# Side-chain replacements in a minibinder against a SET domain methyltransferase

The target was the SET domain-containing protein-lysine N-methyltransferase from Candidatus Aenigmatarchaeota archaeon.

Target sequence: MIFAKLKVRNAAGNQKGVFAAENIENGKKMLDFPGKIVPEEKSNPLDLQISKNTVIRASSKNQIDNFLNHSCDPTACVKKKGEVFYLISIKNIKKGDEITFDYDTTDYDNKEFEFSCSCKSLKCRKMIRGFKYLDARQKKKLSRYLIPYLKRIFENQKK

Starting binder sequence: SLNDLDIIDMWLVNRIKRIFEKFIEKVEEGGGSKEEAEKAKKELIEDLIDAFQQYKDLLKIAGKL

Folding the sequences together gives this model.
């Protein structure tokens, strides 16, 4: 389901992105991730990783979440509420602003794909490789936005 | 999202490498058995077909196909 007015349109470099079509206050649900559970070993880069071994694959190619881009200084995060994962705003978002989340808060190891980040944030990590490759300081900064399975890994690493 | 063509190509190349690595491991674990080698080959072919089908879907989502 979609809970805010959102648009898919071209971003820089002829890439698509998700943009706010209204002002969105901090802490609001924007969408959920409809789809089917697929084993991580058979995943593709657009799947949402929800455990070490499972991902959610979108129900259709045009599903809005397929077009969410990464930022090291994002406007949103993925949170689990009950059995459902939601994209939740983490700052006030103006109409026309891009909706982004930090992929290292959901993906464990981008072993088949890693990429150069072009988010232009001063906090940019440059290479996006998955939670596994973050240092302790980076993990601490992201800890409040980690999807539950990564939160458990983070807490176990502190022991 | 990964609608950058370079990222989609990188994923395909690395997925193909992993598919071949899995094949080699299964053949080695089979200890030279012809039956296990044929099973590993069948899985390799199925995995390759799936990888190229996903690649086409990713290109379509990215508006490149």
């Amino acid at each position: 389901m979609i809970f805010a007015k959102l648009k898919v349109r071209n971003a820089a470099g002829n890439q698509k992105g998700v943009f706010a079509a209204e002002n969105i206050e901090n802490g609001k649900k924007m969408l959920d991730f409809p789809g089917k559970i697929v084993p991580e070993e058979k995943s593709n880069p657009l799947d949402l990783q929800i455990s070490k071994n499972t991902v959610i694959r979108a129900s259709s190619k045009n599903q809005i979440d397929n077009f969410l881009n990464h930022s090291c200084d994002p406007t949103a995060c993925v949170k689990k509420k009950g059995e459902v994962f939601y994209l939740i705003s983490i700052k006030n978002i103006k109409k026309g602003d891009e909706i982004t989340f930090d992929y290292d808060t959901t993906d464990y190891d981008n072993k088949e794909f890693e990429f150069s980040c072009s988010c232009k944030s001063l906090k940019c990590r440059k290479m996006i490789r998955g939670f596994k490759y973050l240092d302790a300081r980076q993990k601490k900064k992201l800890s409040r936005y980690l999807i539950p399975y990564l939160k458990r890994i983070f807490e176990n690493q502190k022991k | 999202s990964l609608n950058d063509l370079d990222i989609i190509d990188m994923w395909l190349v690395n997925r193909i490498k992993r598919i071949f690595e899995k094949f080699i491991e299964k053949v080695e674990e089979g200890g030279g058995s012809k039956e296990e080698a044929e099973k590993a080959k069948k899985e390799l072919i199925e995995d390759l077909i799936d990888a190229f089908q996903q690649y086409k879907d990713l290109l379509k989502i990215a508006g490149k196909l």

All structures and binding effects described here were computed, and none was measured.

(1) The binder replacement p.Lys64Ser left predicted binding unchanged, so the starting sequence remained the working design. Lys64, in the binder's C-terminal loop, had only grazed target Asn14, and serine found no lasting partner. Elsewhere, binder Met10 settled against target Phe113 while binder Leu58 left target Pro45, with no net effect.

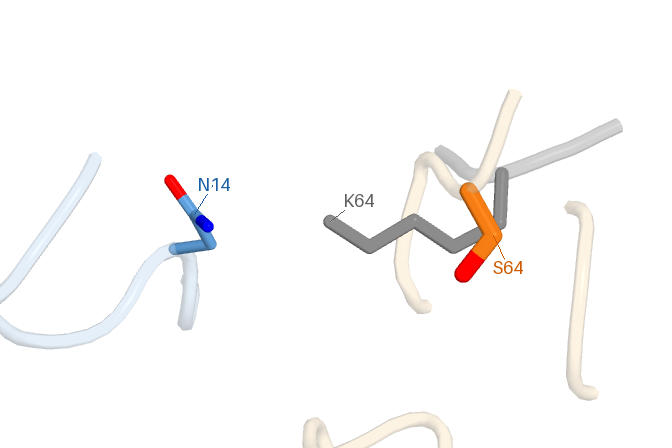
The p.Lys64Ser site with target Asn14, showing the old side chain in gray, the new one in orange and the target in blue. The close-ups each come from a single predicted structure, whose polar contacts are dashed; a bond that most other predictions lack is treated as absent in the text.

(2) With p.Arg18His came a large predicted loss. Arg18, on binder helix 1, had formed a salt bridge with target Glu112 and a hydrogen bond to the backbone of target Glu41. The mutant could not be placed reliably on the target. Histidine is shorter and mostly neutral, so it probably could not span these partners.

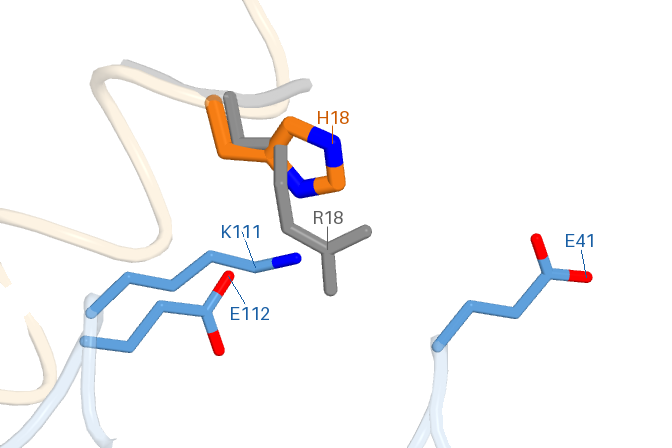
Binder p.Arg18His with target Glu41, Lys111 and Glu112.

(3) The p.Lys64Asp mutant ranked level with the working design and was set aside. Aspartate made no steady target contact, and binder Met10 and Leu58 shifted as they had with serine. Even reversing the charge had little effect, suggesting that the lysine's brush with target Asn14 contributed little.

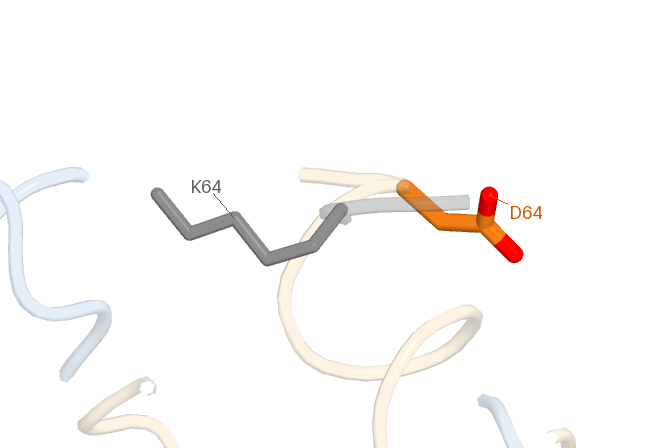
Binder p.Lys64Asp, with the old binder laid onto the new pose and no target residue near enough to draw.

(4) Predicted binding was sharply reduced by p.Arg18Ala. Alanine's methyl group can offer neither a charge to target Glu112 nor a hydrogen bond to the target Glu41 backbone, and no dependable bound arrangement emerged. Since so small a residue is unlikely to clash, the loss pointed to the missing arginine interactions.

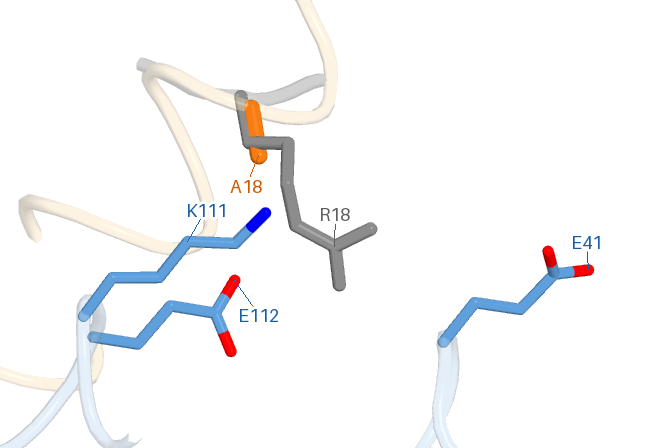
The p.Arg18Ala site beside target Glu41, Lys111 and Glu112.

(5) The replacement p.Lys60Arg made no appreciable difference to predicted binding and was not kept. Lys60, on binder helix 2, had only skimmed target Lys61, and arginine held no persistent contact. Both side chains are positive, so neither offered a complementary charge to that target lysine.

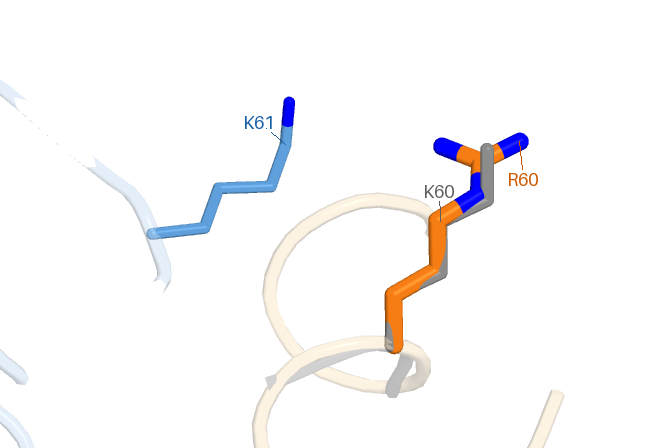
Binder p.Lys60Arg with target Lys61.

(6) The p.Arg18Lys mutant ranked far worse than the working design. Lysine preserved the positive charge that had paired with target Glu112, yet the binder's placement became uncertain. Charge alone was apparently insufficient. Arginine reaches farther, and its flat guanidinium group donates hydrogen bonds in several directions, which may have let it engage the target Glu41 backbone as well.

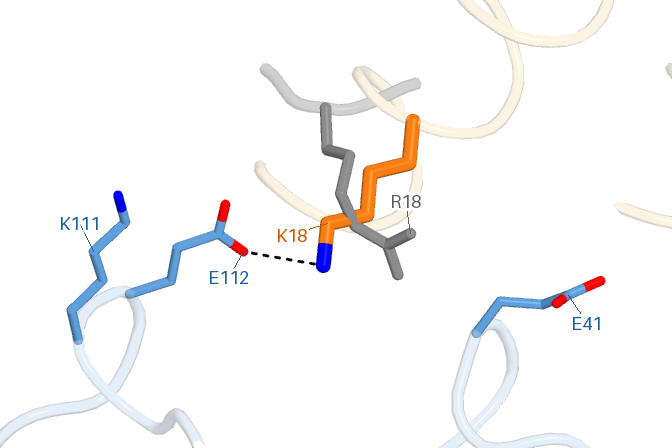
Target Glu41, Lys111 and Glu112 around binder p.Arg18Lys.

(7) The replacement p.Arg15Tyr was predicted to impair binding. Arg15, one turn from Arg18 on binder helix 1, had lain against target Glu112 in a salt bridge and hydrogen-bonded to the backbone of target Ser43. Tyrosine instead rested on target Lys42. Binder Trp11 also lost its packing and hydrogen bond with Glu112, bonding to the Ser43 backbone instead. The neutral ring thus seemed to loosen the wider network around that glutamate.

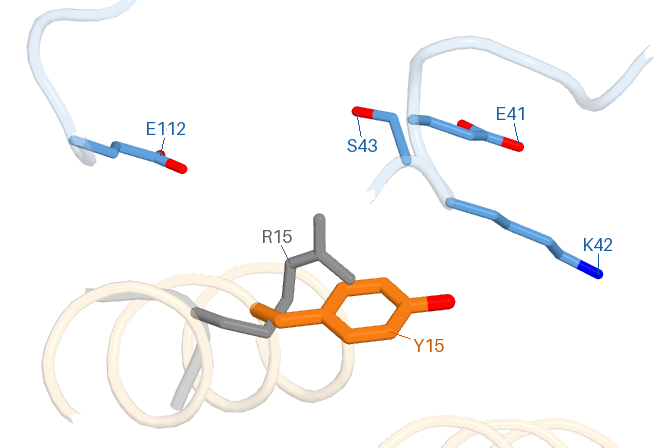
Binder p.Arg15Tyr with target Glu41, Lys42, Ser43 and Glu112.

(8) Predicted binding was unchanged by p.Lys64Glu, and the working design kept its lysine. Glutamate, although longer than aspartate, formed no stable contact with target Asn14 or any other target residue. Binder Met10 again gained target Phe113, and binder Leu58 again lost target Pro45. This loop position appeared indifferent among the polar side chains tried.

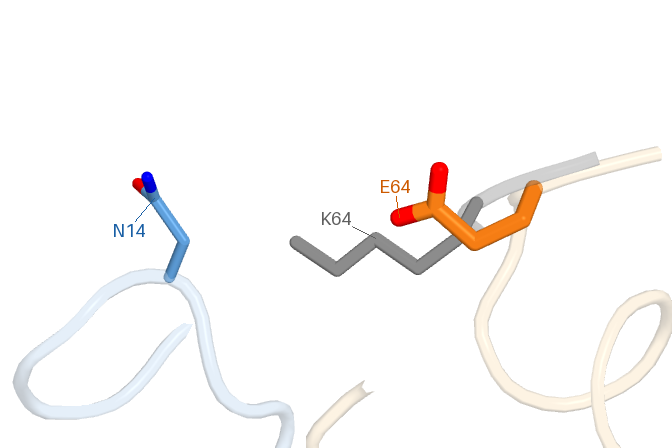
The p.Lys64Glu site with target Asn14.

(9) A predicted loss followed p.Leu58Thr. Leu58, on binder helix 2, had covered target Asn44, Pro45 and Leu46, whereas the smaller, more polar threonine reached only Pro45 and Leu46. Binder Gln54 also lost its hydrogen bond to the target Lys42 backbone, and binder Asp57 lost its packing and salt bridge with target Lys61. Leucine's nonpolar bulk probably seated the helix so that these neighbors could reach their partners.

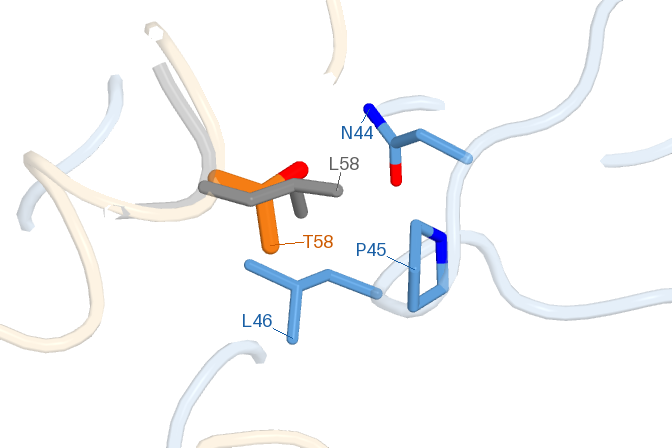
Binder p.Leu58Thr with target Asn44, Pro45 and Leu46.

(10) The p.Ser1Met mutant ranked about the same as the working design and was not adopted. At the binder's N-terminus, Ser1 had touched target Phe67 and hydrogen-bonded to the target Asn66 backbone, while its own backbone bonded to target Leu68, Asn69 and Tyr103. Methionine retained only the bond to Asn69. The contacts did not explain this tolerance, though interactions at a mobile chain end may be worth less than they appear.

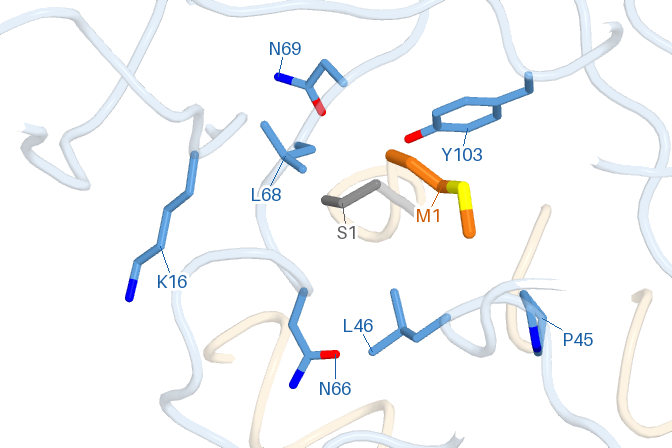
The p.Ser1Met site with target residues including Asn66, Leu68, Asn69 and Tyr103.

(11) With p.Asp57Asn, predicted binding was reduced. Asp57, on binder helix 2, had rested against target Lys61 and formed a salt bridge with it, but asparagine scarcely reached that lysine. Because the amide is nearly the same size as the carboxylate it replaced, the missing negative charge was the likeliest cause.

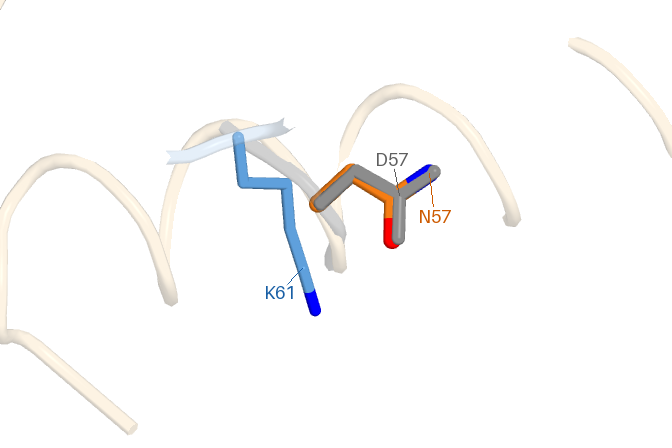
Binder p.Asp57Asn beside target Lys61.

(12) The replacement p.Asn3Gln improved predicted binding, and this mutant became the working design. Asn3, in the binder's N-terminal loop, had leaned on target Gln15. Glutamine kept that contact, packed against target Lys16 and hydrogen-bonded to its backbone. The extra methylene plausibly brought the amide within reach of this target strand. Binder Ser1 also gained packing with target Asn69, and binder Met10 with target Phe113, though the latter had appeared before without benefit.

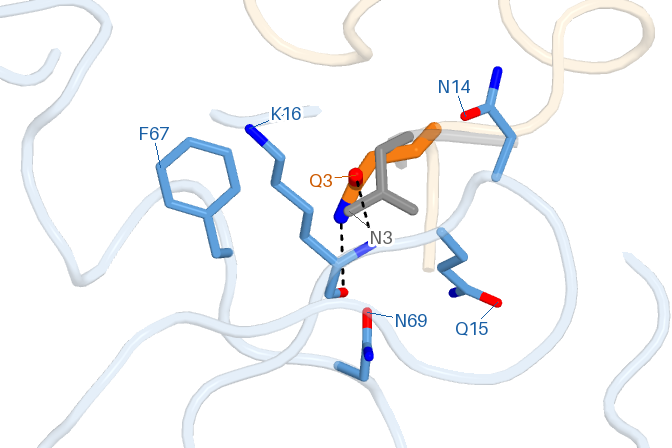
Binder p.Asn3Gln with target Asn14, Gln15, Lys16, Phe67 and Asn69.

(13) Adding p.Lys41Leu to the new working design left predicted binding unchanged, so it was not carried forward. Neither lysine nor leucine at this binder helix 2 position engaged the target, leaving the added hydrophobic surface without a partner there. Binder Ser1 lost its packing with target Asn69 at no evident cost.

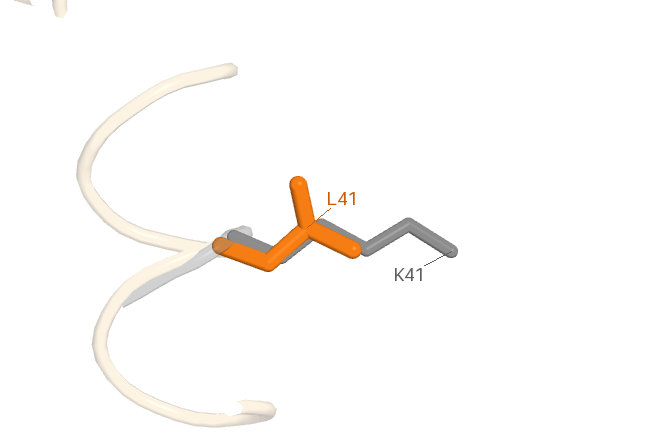
Binder p.Lys41Leu, with no target residue close enough to draw.

(14) The replacement p.Arg15Thr was predicted to impair binding severely. Binder Arg15 had packed against target Lys42 and Glu112, salt-bridged to the latter and hydrogen-bonded to the target Ser43 backbone. With threonine, no trustworthy complex was obtained. This short, uncharged residue probably could not reach those partners, and its branched side chain is also less suited to a helix.

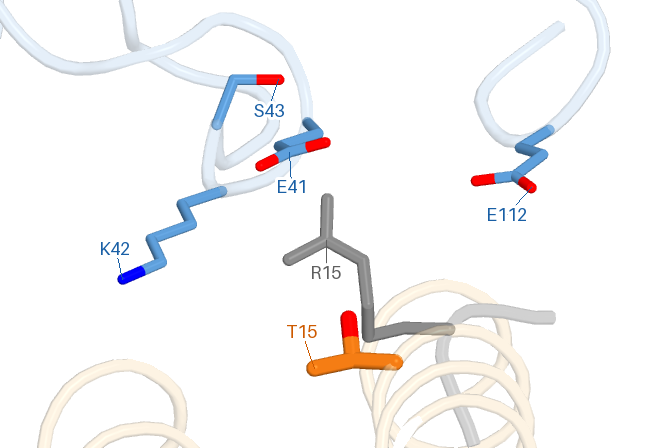
Target Glu41, Lys42, Ser43 and Glu112 around binder p.Arg15Thr.

(15) Neither a predicted gain nor a loss came from p.Lys26Glu, and the working design stood. This position on binder helix 1 had no steady target contact with either charge. At the N-terminus, binder Ser1 exchanged its packing with target Asn69 for a hydrogen bond to target Gln15.

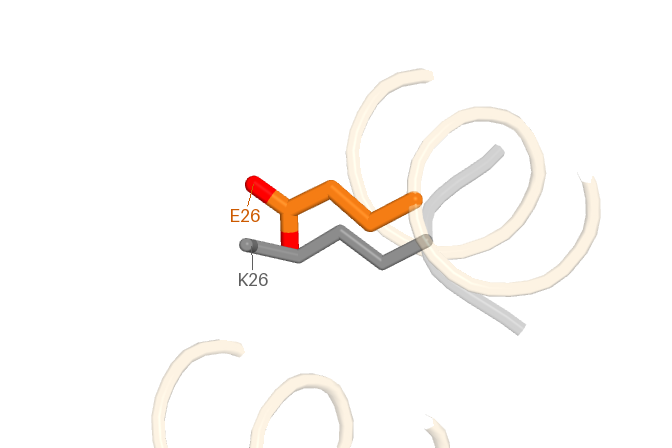
Binder p.Lys26Glu, with no target residue within drawing range.

(16) The p.Arg18Trp mutant suffered a large predicted loss. In the working design, binder Arg18 had maintained its salt bridge with target Glu112, whereas the mutant's position on the target could not be settled. Tryptophan is large and can donate a hydrogen bond, but it is rigid and neutral. Bulk apparently could not stand in for arginine's combination of charge, reach and geometry.

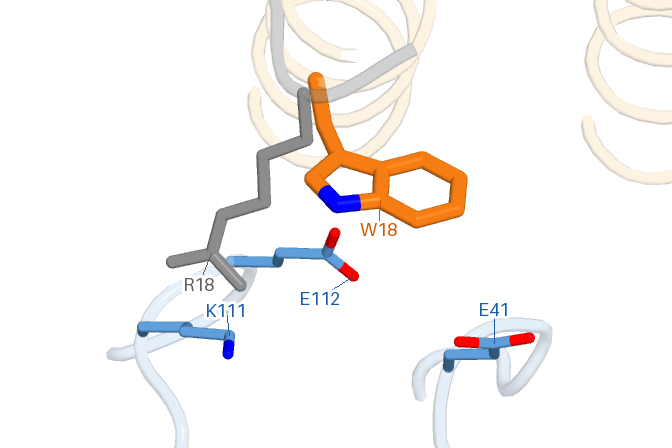
Binder p.Arg18Trp beside target Glu41, Lys111 and Glu112.

(17) The replacement p.Leu5Lys gave a predicted gain and joined the working design. Neither residue, at the start of binder helix 1, made lasting contact with the target. Binder Ser1 traded packing with target Asn69 for a hydrogen bond to target Gln15, but the same trade had brought no gain in mutant 15. The contacts therefore did not explain the result. A polar side chain may simply have suited this position better.

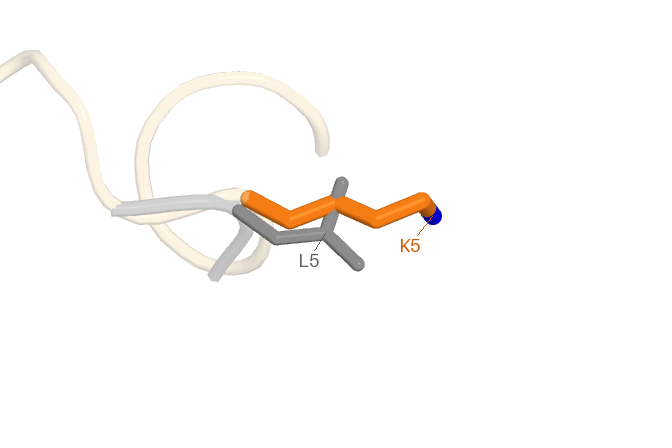
Binder p.Leu5Lys, with no target residue near enough to show.

The best design overall was p.Asn3Gln/p.Leu5Lys, which ranked far better than the start in predicted binding and had a confidently modelled interface.

Final binder sequence: SLQDKDIIDMWLVNRIKRIFEKFIEKVEEGGGSKEEAEKAKKELIEDLIDAFQQYKDLLKIAGKL

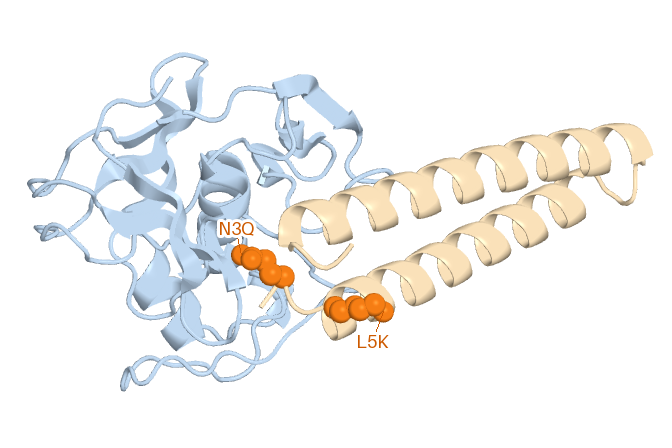
The whole final complex, with the target pale blue, the binder pale orange and the p.Asn3Gln/p.Leu5Lys side chains as orange spheres.

Above all, the predictions favored arginine at binder positions 15 and 18, where long, positive side chains linked target Glu112 to the backbone of the target loop containing Glu41 and Ser43. On helix 2, they favored a negative charge at position 57 facing target Lys61, and leucine's nonpolar bulk at 58 against target Asn44, Pro45 and Leu46. Near the N-terminus, they preferred glutamine at 3, which reached the target Lys16 backbone, and lysine at 5, for reasons that remained unclear.

Other binder residues contributed to the final modelled interface but were never varied. Leu2, Ile7 and Trp11 together covered target Pro45, Phe113 and Phe115, while binder Ile61 met target Leu46 and Phe67. Binder Asn14 and Gln54 supplied hydrogen bonds, and binder Lys22 and Asp47 formed salt bridges with target Glu41 and Lys42, respectively.

Binder positions 1, 26, 41, 60 and 64 tolerated the replacements tried but gained nothing from them. The predictions argued against neutralizing Asp57, placing a small polar residue at 58, or giving up either interface arginine, even for lysine in the case of Arg18.